# Fitting a nanobody to a DUF484 family protein

This site on a DUF484 family protein from Pasteurellaceae mixes greasy side chains with acidic ones. A binder must cover the first kind without stranding the second away from water or a polar partner.

Target sequence: MQKQSLTPTDIIDYLTQHKDFFLHHPEILDELNLHHTQNNTLSLVEMQLDRQRHRIQELEAELEKFTQLAIQNSDIFLGLLPLQQQLSQAHNLTEGIQKLDQWVKKFELQQAKILLFTDAWQKGESLTDEVWLDRKAFEIVRLERFGLRRFYLGQMTHKEKTMLFLPEEFPIGSVACCLLGGKTSQKPTALLLFSARDERHFHNGQDTEFLKHLVDIVTLHLGRWVDSFKKA

Starting nanobody: QVQLVESGGGLVQPGGSLRLSCAASGFSLEWRGLYWVRQAPGKGPEWLSHMSLFGASTKYTDSVKGRFTISRDNAKNTLYLQMNSLKPDDTAVYYCVAKKVGLGGSDYWGQGTQVTVSS

All structures and effects on binding here are computed, not measured. Numbering runs sequentially along each chain, not by an antibody scheme. Mutations are in the nanobody, and each mutant is compared with the parent sequence, the best design so far.

## Phenylalanine in place of Leu103

Q: Is phenylalanine in place of Leu103 predicted to weaken binding?

A: No, it strengthens it, and this mutant becomes the parent. In CDR3, leucine sits among target Trp103, Phe107, Leu109, Phe194, Phe210 and Leu211. The ring also reaches target Val104 and Leu214, perhaps filling this hydrophobic pocket better, though a backbone hydrogen bond to target His201 goes.

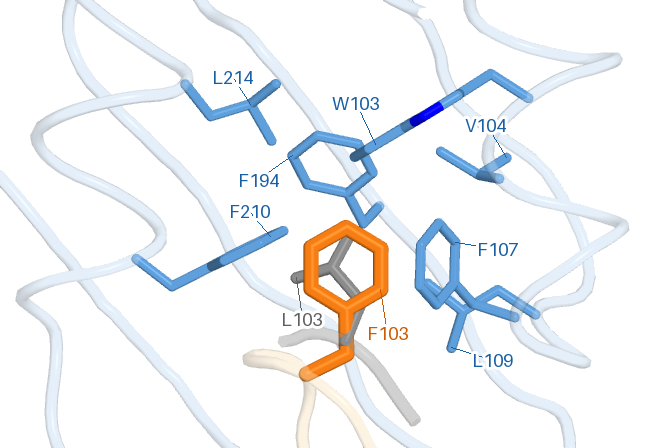
Phenylalanine (orange) in place of Leu103 (gray), with target residues (blue) including Trp103, Phe107 and Phe210. Each close-up shows one of several predicted models, with close polar atoms joined by dashes; only those that persist from model to model count as bonds in the text.

## Leucine in place of Phe54

Q: Is leucine in place of Phe54 likely to make the binder stickier?

A: No, likely less sticky, so the parent stays. The CDR2 ring rests on target Leu78 and Pro82, which leucine only grazes, suggesting that this patch needs more reach.

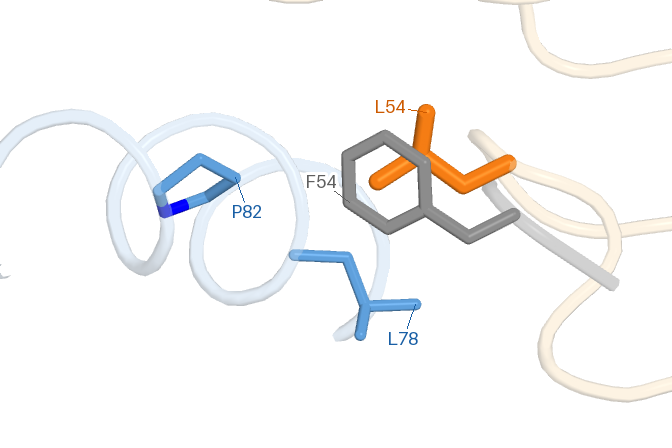
Leucine in place of Phe54, beside target Leu78 and Pro82.

## Phenylalanine in place of Tyr35, leucine in place of Val101, glutamate in place of Phe103

Q: Could these mutations cost the binder some of its predicted grip?

A: Yes, it loosens drastically, and they are dropped. In the parent, Tyr35 meets target Ile71, and Val101 meets target Asp75 and Ile76. The mutant finds no reliable placement. Burying glutamate's charge in the hydrophobic pocket is a plausible but unisolated cause.

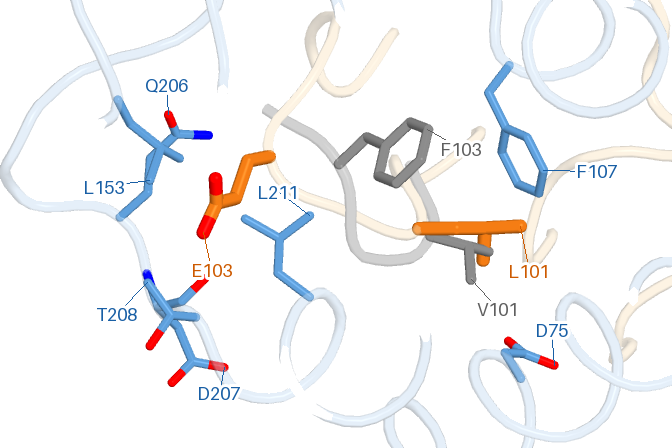
Glutamate at 103 and leucine at 101, laid onto the parent's pose near target Asp75, Phe107 and Leu211.

## Arginine in place of Tyr108

Q: Does this mutant retain, exceed or fall short of the parent's predicted binding?

A: It roughly retains it, and the parent stays. In CDR3, a hydrogen bond to target Glu108 becomes a salt bridge, whose benefit may be offset by the cost of shedding water.

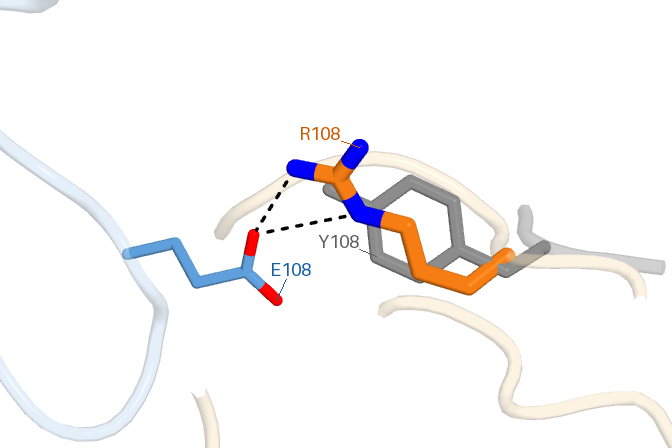
Arginine in place of Tyr108, beside target Glu108.

## Serine in place of Gly105

Q: Is serine in place of Gly105 expected to weaken binding?

A: No, binding looks unaffected, and glycine stays. This CDR3 glycine's backbone hydrogen-bonds to that of target His201. Serine merely brushes target His201 and Glu108, so that bond seems dispensable here.

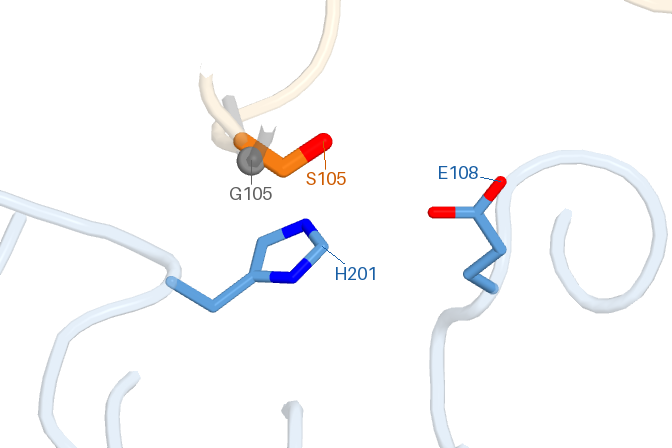
Serine in place of Gly105, near target Glu108 and His201.

## Proline in place of Val101

Q: Is proline in place of Val101 likely to make the binder stickier?

A: Yes, likely stickier, and it joins the parent. Proline keeps valine's contacts with target Asp75 and Ile76 and adds target Phe107 and Phe210. Binder Arg32 and Lys100 gain hydrogen bonds to the target backbone, while binder Tyr35 leaves target Ile71. Proline may stiffen CDR3 in a fitting shape.

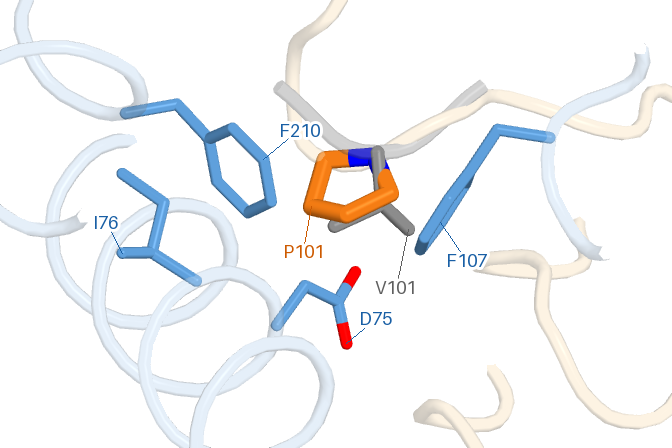
Proline in place of Val101, with target Asp75, Ile76, Phe107 and Phe210.

## Serine in place of Ala56, arginine in place of Pro101, alanine in place of Gly102

Q: Could these mutations cost the binder some of its predicted grip?

A: Yes, it loosens severely, so the parent stands. Ala56 contacts target Leu78 and Gly102 skims target Phe210, but the mutant has no dependable bound position. Arginine may suit proline's largely hydrophobic niche poorly, though any of the mutations could contribute.

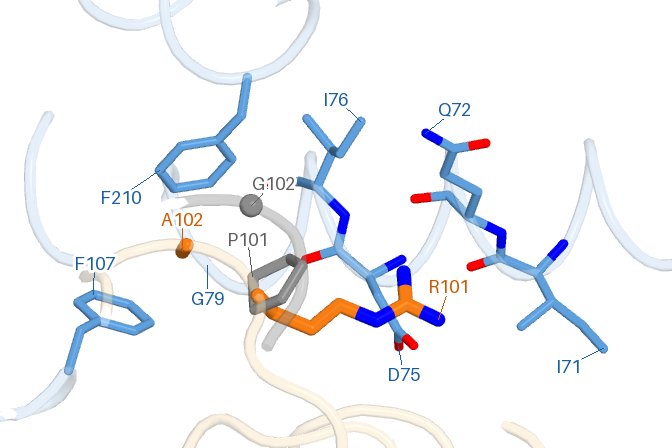
Arginine at 101 and alanine at 102, laid onto the parent's pose near target Asp75, Phe107 and Phe210.

## Methionine in place of Phe54, arginine in place of Lys100, asparagine in place of Gly104

Q: Does this mutant retain, exceed or fall short of the parent's predicted binding?

A: It falls far short and is discarded. Methionine and arginine preserve their predecessors' contacts, and asparagine presses against target Gln206, which glycine only skims. However, binder Trp31, Pro101 and Gly105 lose target Trp103, Phe210 and His201, respectively. The interface seems to shift, with no single mutation clearly responsible.

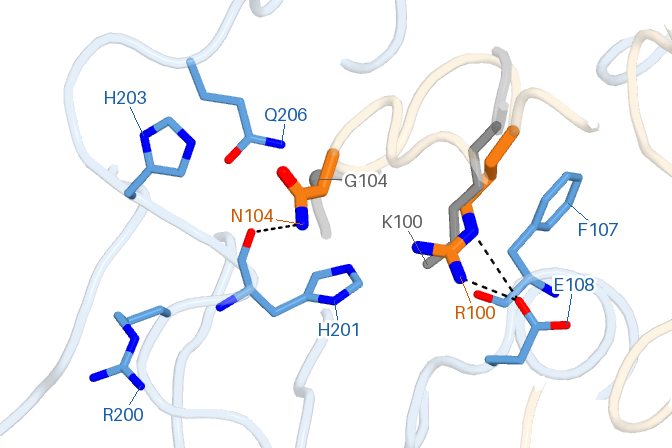
Arginine at 100 and asparagine at 104, with target Phe107, Glu108 and Gln206.

## Isoleucine in place of Phe27

Q: Is isoleucine in place of Phe27 predicted to weaken binding?

A: Yes, so the parent stays. Either CDR1 side chain lies against target Glu108, but binder Pro101 now loses target Ile76 and Phe210, suggesting an indirect effect.

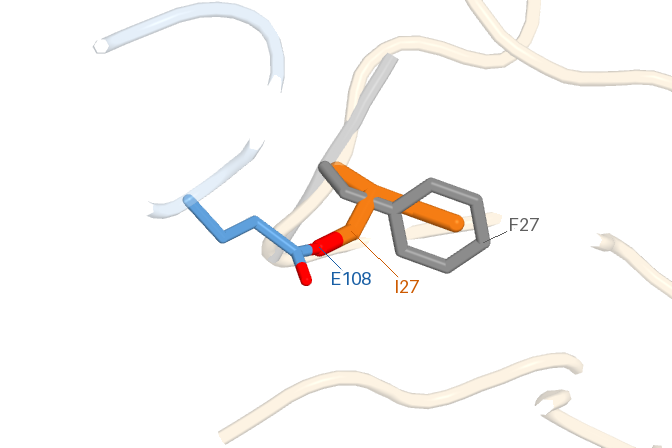
Isoleucine in place of Phe27, beside target Glu108.

## Isoleucine in place of Ser57, asparagine in place of Lys100, alanine in place of Phe103

Q: Are these mutations likely to make the binder stickier?

A: No, likely far less sticky, and none is kept. No trustworthy complex emerges. Ser57 hardly meets the target, but asparagine cannot reproduce Lys100's salt bridge to target Glu108, and alanine would leave the pocket mostly empty. Either loss could matter.

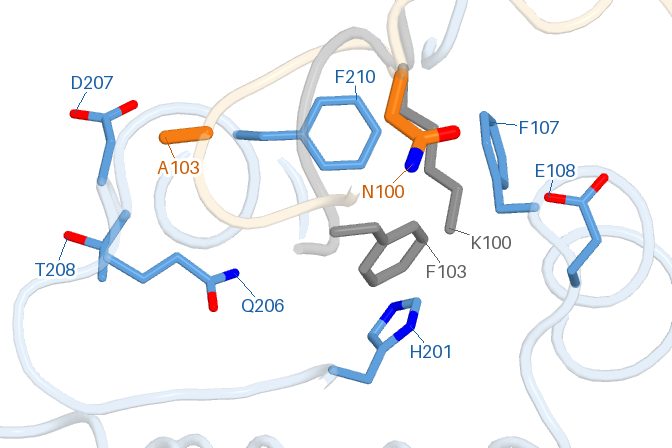
Alanine at 103 and asparagine at 100, laid onto the parent's pose near target Phe107, Glu108 and Phe210.

## Alanine in place of Gly33, leucine in place of Phe103, proline in place of Ser106

Q: Could these mutations cost the binder some of its predicted grip?

A: No, the grip tightens, and all three enter the parent. Leucine touches less of the pocket than phenylalanine, position 33 still only grazes target Asp75, and 106 makes no lasting contact. Binder Pro101 also loses target Ile76, so contacts do not explain the gain. Alanine and proline might steady the loops, but no mutation can be credited alone.

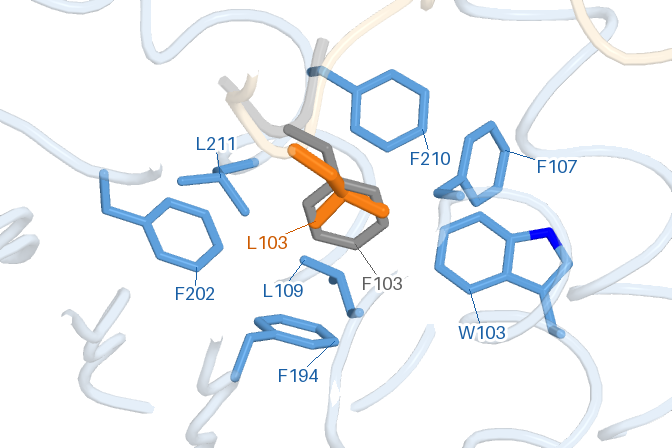
Leucine in place of Phe103, among target Trp103, Phe107, Leu109 and Phe210.

## Arginine in place of Lys100, leucine in place of Gly102, threonine in place of Leu103

Q: Does this mutant retain, exceed or fall short of the parent's predicted binding?

A: It falls far short, leaving the parent unchanged. Arginine loses lysine's hold on target Phe107 and Glu108, and threonine misses target Trp103 and Phe194. Leucine gains target Asp75 and Ile76, while binder His50 and Pro101 lose contacts with target Asp75. Crowding and an underfilled pocket may both contribute.

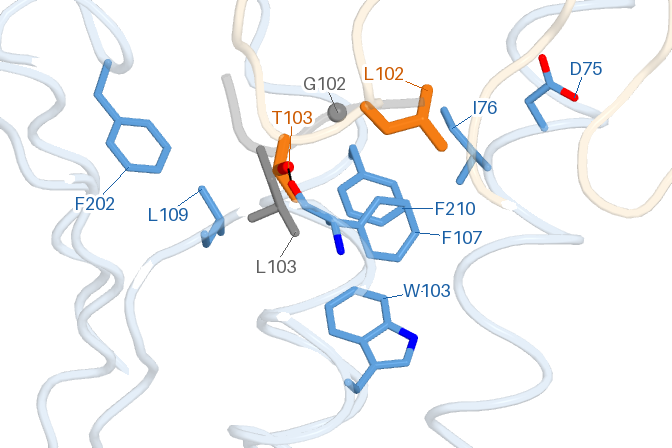
Threonine at 103 and leucine at 102, with target Asp75, Ile76, Phe107 and Phe210.

## Isoleucine in place of Leu53

Q: Is isoleucine in place of Leu53 expected to weaken binding?

A: Yes, and leucine stays. This CDR2 position keeps its backbone hydrogen bond to target Asp75 and its packing with target Asp75 and Leu78, even adding target Gly79. The contacts leave the decline unexplained.

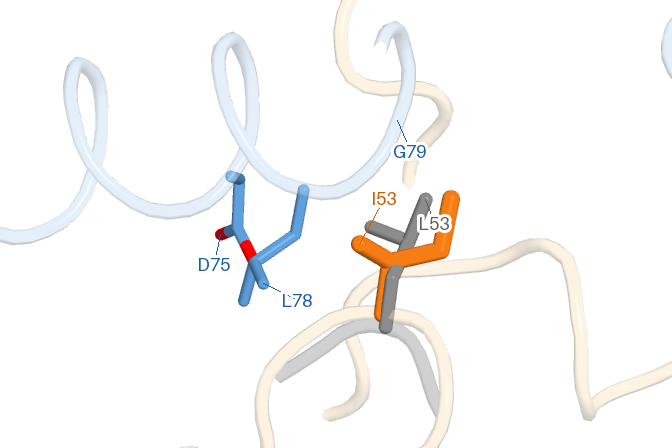
Isoleucine in place of Leu53, with target Asp75, Leu78 and Gly79.

## Isoleucine in place of Phe27

Q: In the current parent, is this mutation likely to make the binder stickier?

A: No, likely unchanged, and it is not adopted. Isoleucine leans on target Glu108, which phenylalanine now only brushes, and nothing is lost elsewhere. Its earlier cost apparently depends on the surrounding sequence.

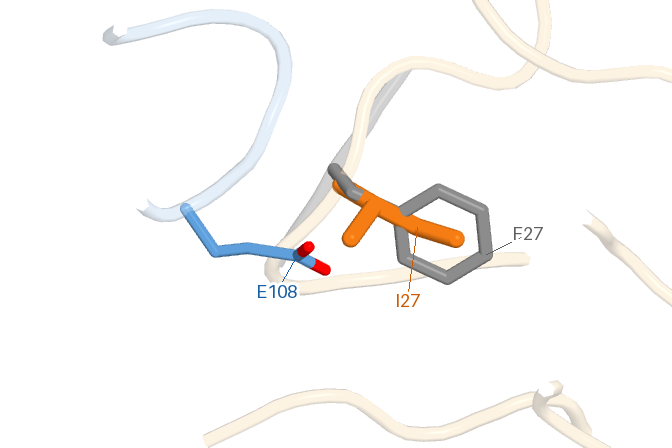
Isoleucine in place of Phe27, next to target Glu108.

## Asparagine in place of His50

Q: Could asparagine in place of His50 cost the binder some of its predicted grip?

A: Yes, the grip loosens, so histidine stays. In CDR2, it lies against target Ile71 and hydrogen-bonds to target Asp75. Asparagine, probably too short, loses the bond and scarcely reaches target Ile71. A new hydrogen bond from binder Tyr108 to target Glu108 does not compensate.

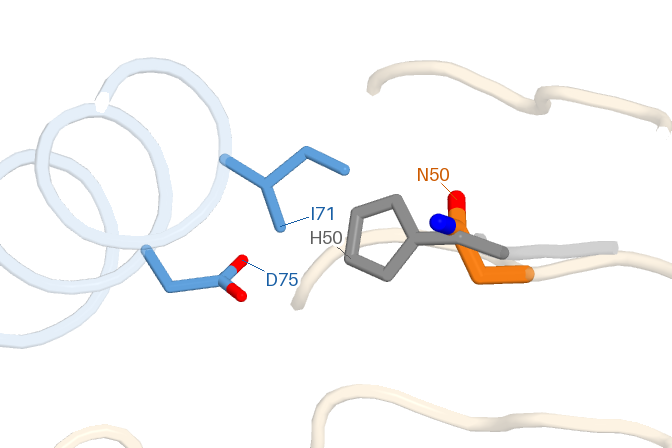
Asparagine in place of His50, near target Ile71 and Asp75.

## Leucine in place of Gly105

Q: Does this mutant retain, exceed or fall short of the parent's predicted binding?

A: It falls far short and is dropped. Leucine still hydrogen-bonds to target His201 and adds target His203, so the contacts offer no clear explanation. Since serine is tolerated in an earlier parent, bulk may be the problem.

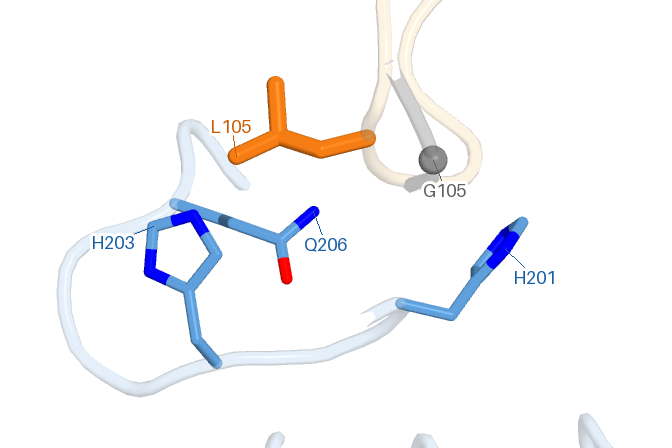
Leucine in place of Gly105, with target His201, His203 and Gln206.

## The resulting design

The best design has alanine in place of Gly33, proline in place of Val101 and proline in place of Ser106. Its interface is modelled with confidence, and its predicted binding far exceeds the starting nanobody's.

Final sequence: QVQLVESGGGLVQPGGSLRLSCAASGFSLEWRALYWVRQAPGKGPEWLSHMSLFGASTKYTDSVKGRFTISRDNAKNTLYLQMNSLKPDDTAVYYCVAKKPGLGGPDYWGQGTQVTVSS

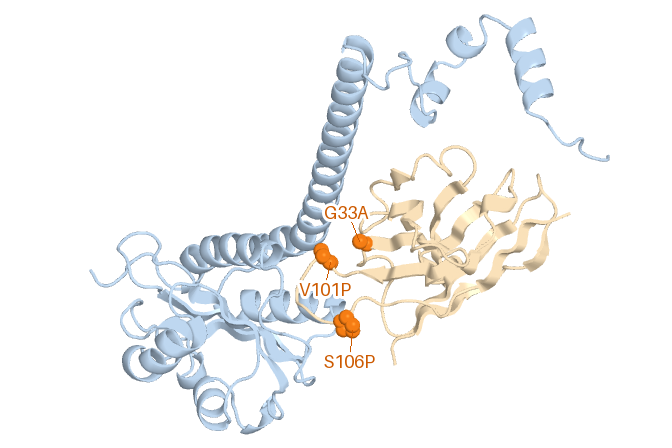
The final complex, with the target pale blue, the binder pale orange and side chains differing from the start as orange spheres.

## What this target wants

The predictions favor leucine or phenylalanine at binder position 103, in the pocket lined by target Trp103, Phe107 and Phe210, with proline at 101. Binder Trp31, never varied, also covers target Trp103 and Phe107, while Leu53 and Phe54 cover target Leu78. The acids have polar partners: binder His50 and the Leu53 backbone for target Asp75, and binder Arg32 and Lys100 for target Glu108.

The predictions disfavor asparagine at binder position 50, isoleucine at 53, leucine at 54 and bulk at 105. Small or polar residues at 103, arginine at 101, and replacements of Lys100, Gly102 or Gly104 also look risky, though they appear only in combinations. Extra contacts alone do not ensure better predicted binding.